# Helix-by-helix replacements in a minibinder against a MutT/nudix family protein

The target is a MutT/nudix family protein from the Terrabacteria group.

Target sequence: MEYIKWLRGKVGQDYVILNFAGAIIQDKLGRLLLQKRGDNHQWGFPGGCIEIGESAEETVIREVKEETGFDININGMIGVYSKYFHEYPNGDKAQTICVFFDCSLIGGEMKIDQSETLELEFFDIEQIPPLFHQQHCDALEDFLNNKRGVYR

Starting design: MSFKKLAKEVAEKVEKLLGYIDIDMDRVYDLLKRAVEVNDEEAYQIAFAIREAAEYADKHKNGDERRAQKGVNVIFEELDELEKRVEEVEQ

Nothing here was measured in the laboratory: the structures and the effects on binding are all computational predictions.

## 1. Q45V and E78H

Replacing Gln45 with valine and Glu78 with histidine gave a variant predicted to bind worse than the starting design, which was the working design at this point. Gln45, on the binder's helix 3, had lain against the target's Ile106. Val45 reached more of the target, touching Phe70, Ile106 and Gly107, but the pose shifted. The binder's Phe48 lost its contact with Ile106, and Ala49 lost Lys28. On helix 4, His78 still rested on Lys28, as Glu78 had. The likely reason is that the gain at position 45 came at its neighbours' expense, though the two replacements were not separated. The starting design was kept.

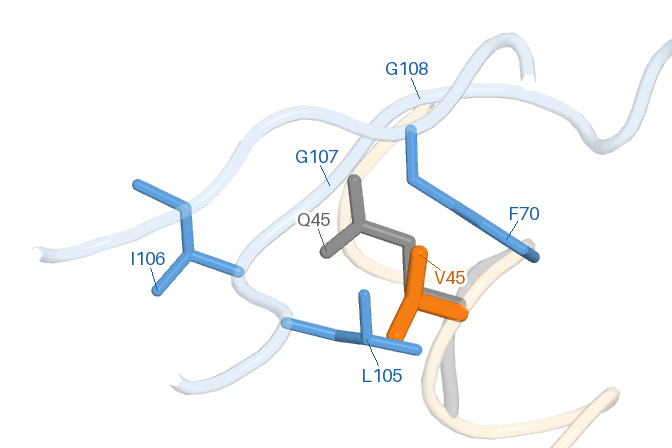
Q45V near target residues Phe70, Leu105, Ile106, Gly107 and Gly108, with the old side chain in gray, the new one in orange and the target's residues in blue. Throughout, dashed lines are the polar contacts of just the one model drawn; the discussion ignores those that don't recur across predictions.

## 2. A53E and R66G

With Ala53 changed to glutamate and Arg66 to glycine, the modelled interface deteriorated badly. Ala53, on helix 3, had only grazed the target's Leu29, while Arg66, on helix 4, had formed a salt bridge with Glu126. In the variant, neither new residue could be placed against the target with any confidence. Glutamate is larger than alanine and charged, which may suit a spot beside a leucine poorly; glycine also gave up Arg66's charge. The pair cannot be untangled from this result alone. Neither change was carried forward.

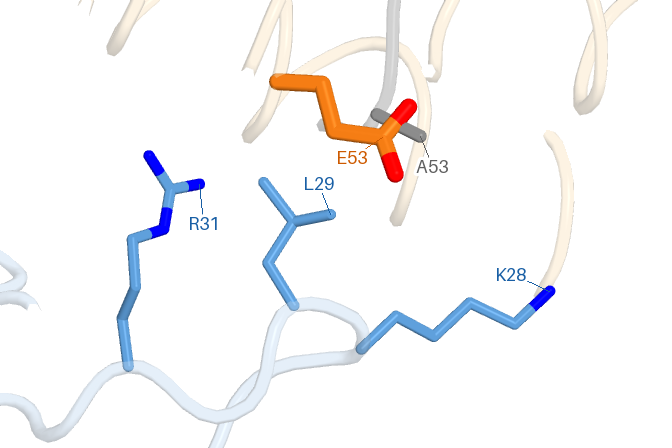
A53E near target residues Lys28, Leu29 and Arg31.

## 3. R66F

This variant tested position 66 alone, with phenylalanine in place of arginine, and its predicted binding was about the same as the working design's. The salt bridge from Arg66 to the target's Glu126 disappeared, and Phe66 made no lasting contact of its own. That suggests the salt bridge contributed little in the model. It also makes the loss of that bridge an unlikely full explanation for the previous variant's collapse. With no gain to bank, Arg66 stayed.

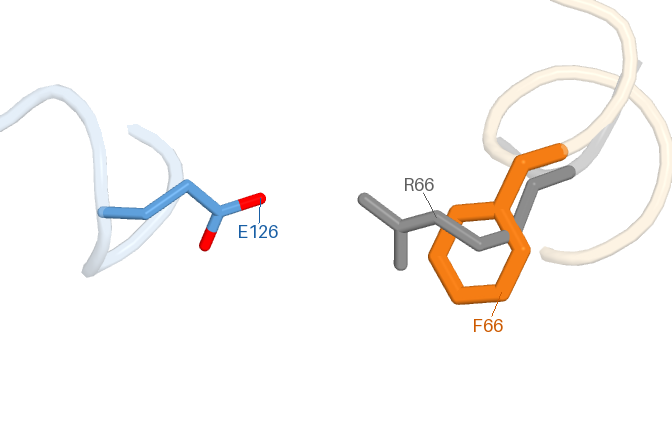
R66F near target residue Glu126.

## 4. Q45L

Leucine in place of Gln45 made the predicted binding worse. Leu45 kept the contact with the target's Ile106 and added one with Leu105, which looks favorable in isolation. But Phe48, one helical turn along, lost its contacts with Ile106 and Gly107. As with valine at this position, a more greasy side chain gathered contacts of its own while Phe48 lost some. A plausible inference is that the two compete for the same nonpolar patch. Gln45 remained in the working design.

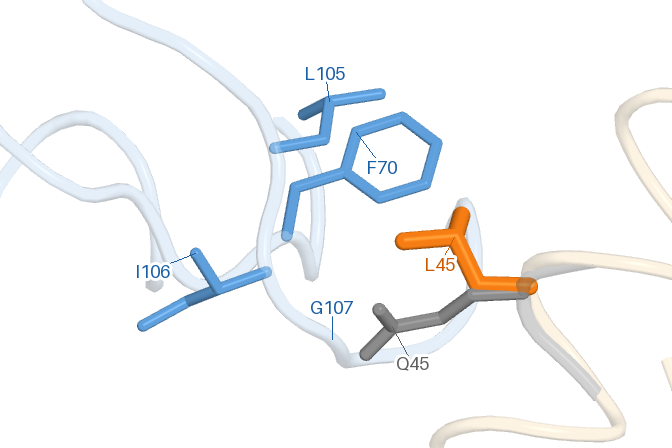
Q45L near target residues Phe70, Leu105, Ile106 and Gly107.

## 5. Q45E and K70Y

Gln45 became glutamate and Lys70 became tyrosine, and the variant was predicted to bind far worse. Glu45 still lay against the target's Ile106, so the contact list shows no loss there, although a charge beside an isoleucine is rarely welcome. On helix 4, Lys70 had both packed on Leu29 and hydrogen-bonded to that residue's backbone. Tyr70 kept the packing but lost the hydrogen bond. Either change could have contributed to the drop, and both were discarded.

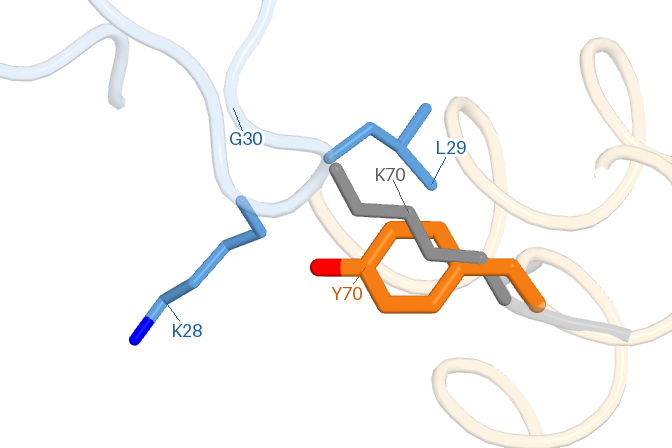
K70Y near target residues Lys28, Leu29 and Gly30.

## 6. A49K and R51K

Two lysines on helix 3, replacing Ala49 and Arg51, left the modelled interface far weaker. Ala49 had sat against the target's Lys28, and Arg51 had brushed Gly108 and Glu109. Neither lysine could be positioned reliably in the prediction. At position 49, a small neutral side chain was exchanged for a long positive one next to a target lysine, so charge repulsion and crowding are reasonable suspects. R51K preserved the charge and seems the milder change, but it was not tested alone. The working design did not change.

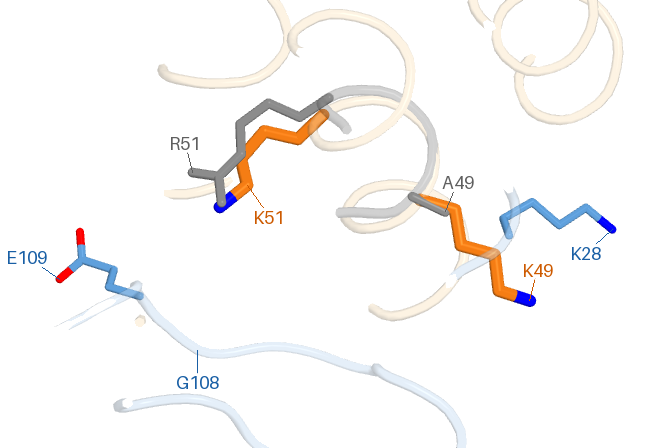
A49K and R51K near target residues Lys28, Gly108 and Glu109.

## 7. F48L and R67H

Phe48 was replaced by leucine and Arg67 by histidine, and predicted binding got worse. Phe48 had been the broadest nonpolar contact on helix 3, covering the target's Phe70, Leu105, Ile106 and Gly107. Leu48 touched only Glu109. On helix 4, Arg67 had paired with both Asp124 and Glu126, whereas His67 merely skimmed them. Some contacts appeared elsewhere: Tyr44 hydrogen-bonded to Glu109, Glu78 formed a salt bridge with Lys28, and Gln45 moved from Ile106 to Gly107. They did not make up the difference. The smaller side chain at 48 and the weaker positive character at 67 are both plausible causes. Phe48 and Arg67 were retained.

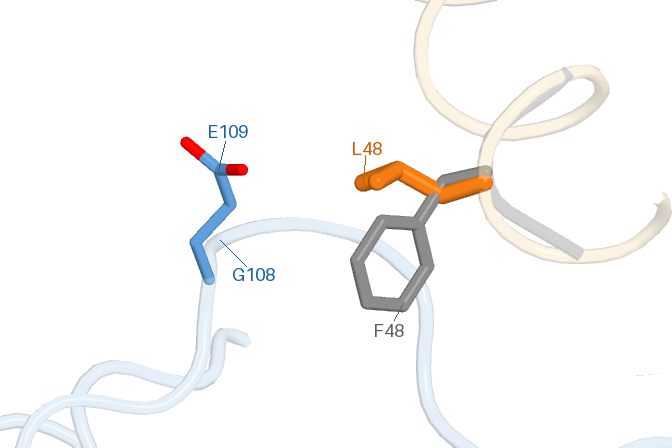
F48L near target residues Gly108 and Glu109.

## 8. K70Q

Here Lys70 alone was changed, to glutamine, and the variant was predicted to bind far worse. Gln70 kept the hydrogen bond to the backbone of the target's Leu29 but no longer packed against that residue. Tyrosine, in the earlier pair, had shown the reverse: packing without the hydrogen bond. Lysine did both, with a long aliphatic chain ending in a polar group, and that combination may be what the site rewards. Lys70 stayed in place.

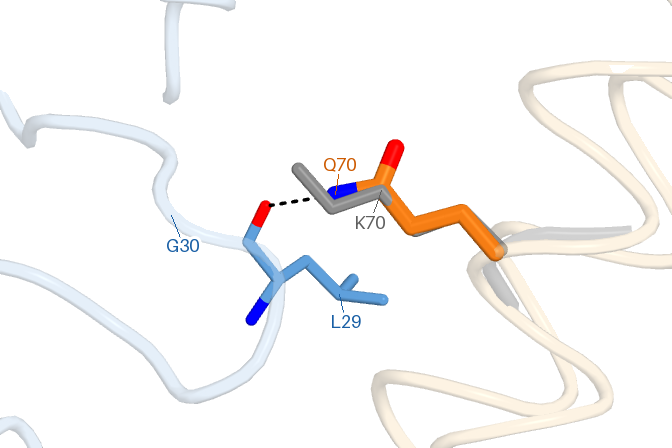
K70Q near target residues Leu29 and Gly30.

## 9. A53S and R67M

Serine at position 53 and methionine at position 67 gave a variant with worse predicted binding. Ser53 grazed the target's Leu29 just as Ala53 had, so its contacts offer no explanation. Met67 lost the salt bridges to Asp124 and Glu126 and was left with a faint touch on Asp124. An uncharged side chain facing two acids is the more likely culprit, although the replacements were made together. The working design was still the starting sequence.

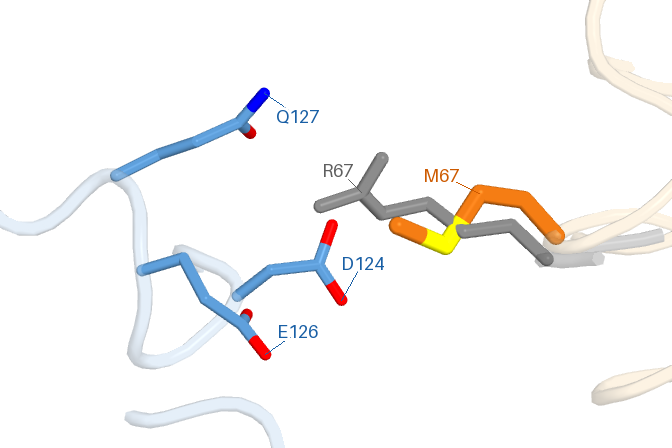
R67M near target residues Asp124, Glu126 and Gln127.

## 10. E78A

Trimming Glu78 to alanine made the modelled interface worse. Glu78, on helix 4, had rested against the target's Lys28, and Ala78 had no lasting contact with the target. Since this was a single replacement, the decline belongs to it. Alanine is shorter and has no negative charge to offer a lysine, which fits the result. Glu78 was restored.

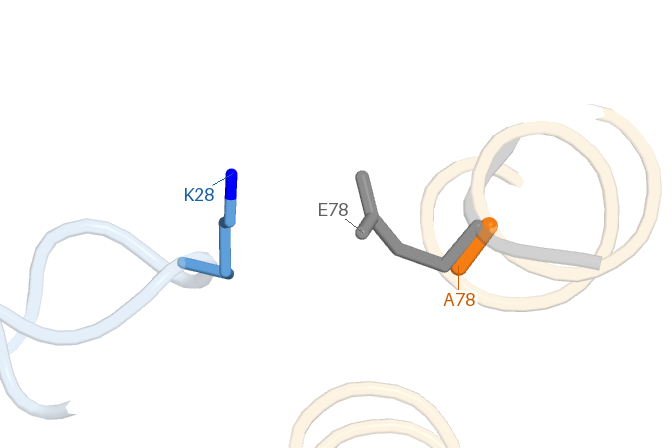
E78A near target residue Lys28.

## 11. E52Q

Swapping Glu52 for glutamine produced a variant predicted to bind better. This happened even though Glu52, on helix 3, had formed a salt bridge with the target's Arg31, which glutamine gave up. Gln52 lay against Leu105 instead. A neutral side chain may suit a spot beside a leucine better than a charged one, but the contacts alone do not fully account for the gain. E52Q was carried forward, and the working design now contained it.

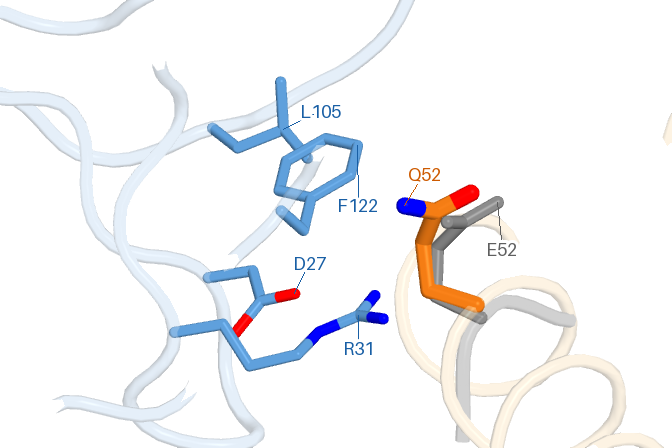
E52Q near target residues Asp27, Arg31, Leu105 and Phe122.

## 12. R51N

Asparagine in place of Arg51 left predicted binding essentially unchanged. In the new working design, Arg51 only skimmed the target's Gly108, and Asn51 made no steady contact at all. Gln52 next door also lost its contact with Leu105, yet the prediction barely moved, so that contact is unlikely to be the whole story behind E52Q. Arg51 was kept.

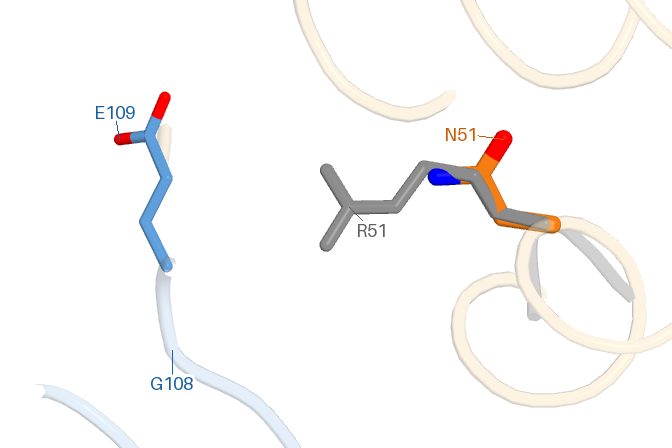
R51N near target residues Gly108 and Glu109.

## 13. E9T and E78K

Glu9 was changed to threonine and Glu78 to lysine, and the variant was predicted to bind far worse. Glu9, on helix 1, had no steady contact with the target in the working design. Glu78 again rested on Lys28. Neither replacement could be placed confidently. Lys78 would set one positive charge against another, a likely source of trouble, though E9T's share is unknown. Both glutamates stayed.

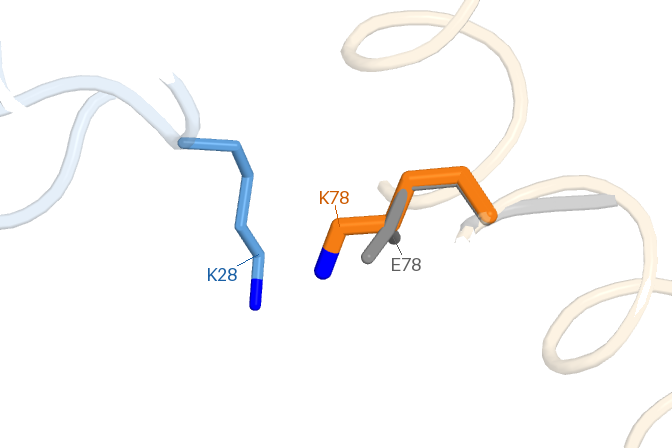
E78K, laid onto the earlier design's pose, near target residue Lys28.

## 14. I23L and G71A

Leucine for Ile23 and alanine for Gly71 look like gentle changes, but the modelled interface became far worse. Residue 23, in a loop, touched nothing on the target before or after. Residue 71, on helix 4, grazed Leu29 in both versions. The contacts therefore do not explain the loss, nor do they show which replacement caused it. Ile23 and Gly71 were kept.

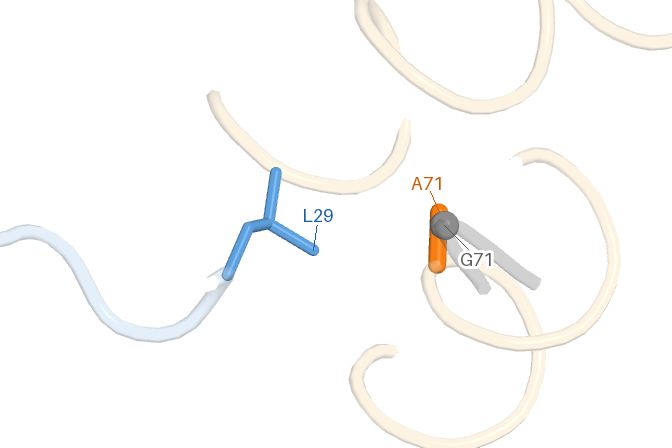
G71A near target residue Leu29.

## 15. M25D and R67K

Aspartate for Met25 and lysine for Arg67 gave predicted binding about equal to the working design's. Residue 25, on helix 2, had no steady target contact in either version. Lys67 kept the packing on Asp124 and the salt bridges to Asp124 and Glu126, and added a hydrogen bond to Gln127. Unlike histidine or methionine, lysine preserved a full positive charge here, which probably explains why the site tolerated it. Neither replacement was adopted.

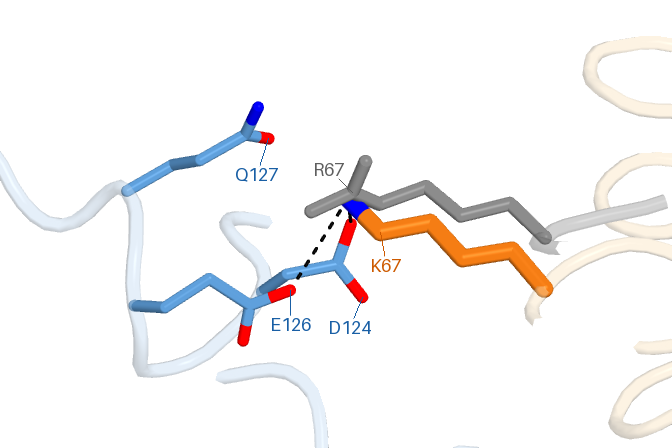
R67K near target residues Asp124, Glu126 and Gln127.

## 16. F3L and L18K

Phe3 became leucine and Leu18 became lysine, both on helix 1, and the variant was predicted to bind better. Neither position touched the target before or after. The differences appeared on helix 3: Tyr44 packed on Gly107 and hydrogen-bonded to the backbone of Gly108, and Arg51 formed a salt bridge with Glu109. Gln52 lost its contact with Leu105. How changes on helix 1 led to this is not evident from the contacts, and the credit cannot be divided. Both replacements joined the working design.

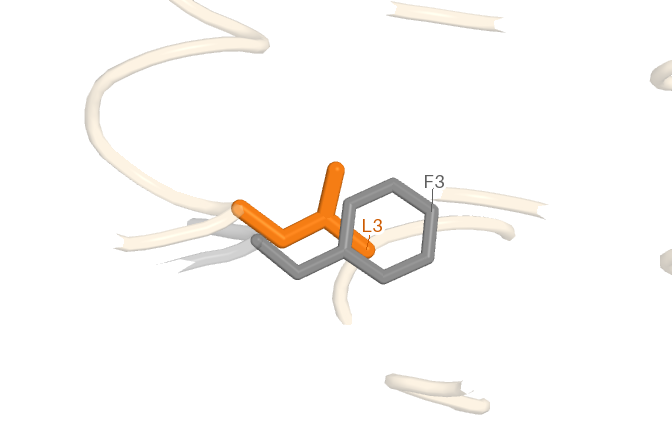
F3L on helix 1, with no target residue close enough to be drawn.

## The final design

The best design overall was this last one, carrying F3L, L18K and E52Q. It is predicted to bind far better than the starting design.

Final design: MSLKKLAKEVAEKVEKLKGYIDIDMDRVYDLLKRAVEVNDEEAYQIAFAIRQAAEYADKHKNGDERRAQKGVNVIFEELDELEKRVEEVEQ

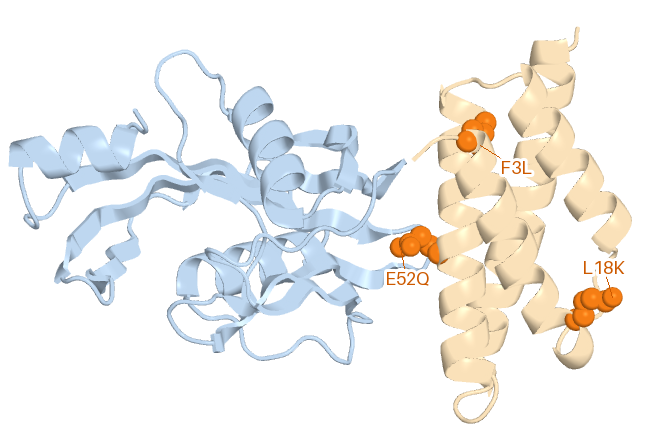
The whole final complex, with the target in pale blue, the binder in pale orange and the side chains that differ from the start as orange spheres.

## What this target wants from a binder

The predictions favor a nonpolar center on helix 3, flanked by charges matched to the target's own. Phe48 covers Phe70, Leu105, Ile106 and Gly107, and the one variant with a smaller side chain there did worse, albeit alongside R67H. Position 45 favors glutamine: valine, leucine and glutamate all appeared in poorer variants, with only leucine tested alone.

On helix 4, position 67 favors a full positive charge facing Asp124 and Glu126; arginine and lysine served, while histidine and methionine came with losses. Position 70 favors lysine, which both packs on Leu29 and bonds to its backbone. Position 78 favors glutamate beside Lys28. Position 49, also near Lys28, seems to want something small and without positive charge, though A49K was tested only with R51K.

Position 52 does better with neutral glutamine than with glutamate, despite the lost salt bridge. Position 66 appears permissive, since phenylalanine matched arginine. Tyr56, which packs on Leu29, Arg31 and Asp124 and hydrogen-bonds to Asp124, was never varied, so its importance is only suggested by its contacts.

The things to avoid are added positive charge near Lys28, loss of positive charge opposite Asp124 and Glu126, and extra nonpolar bulk at position 45 that comes at Phe48's expense. Residues away from the interface deserve care too: the helix 1 pair accompanied a gain that its own contacts cannot explain.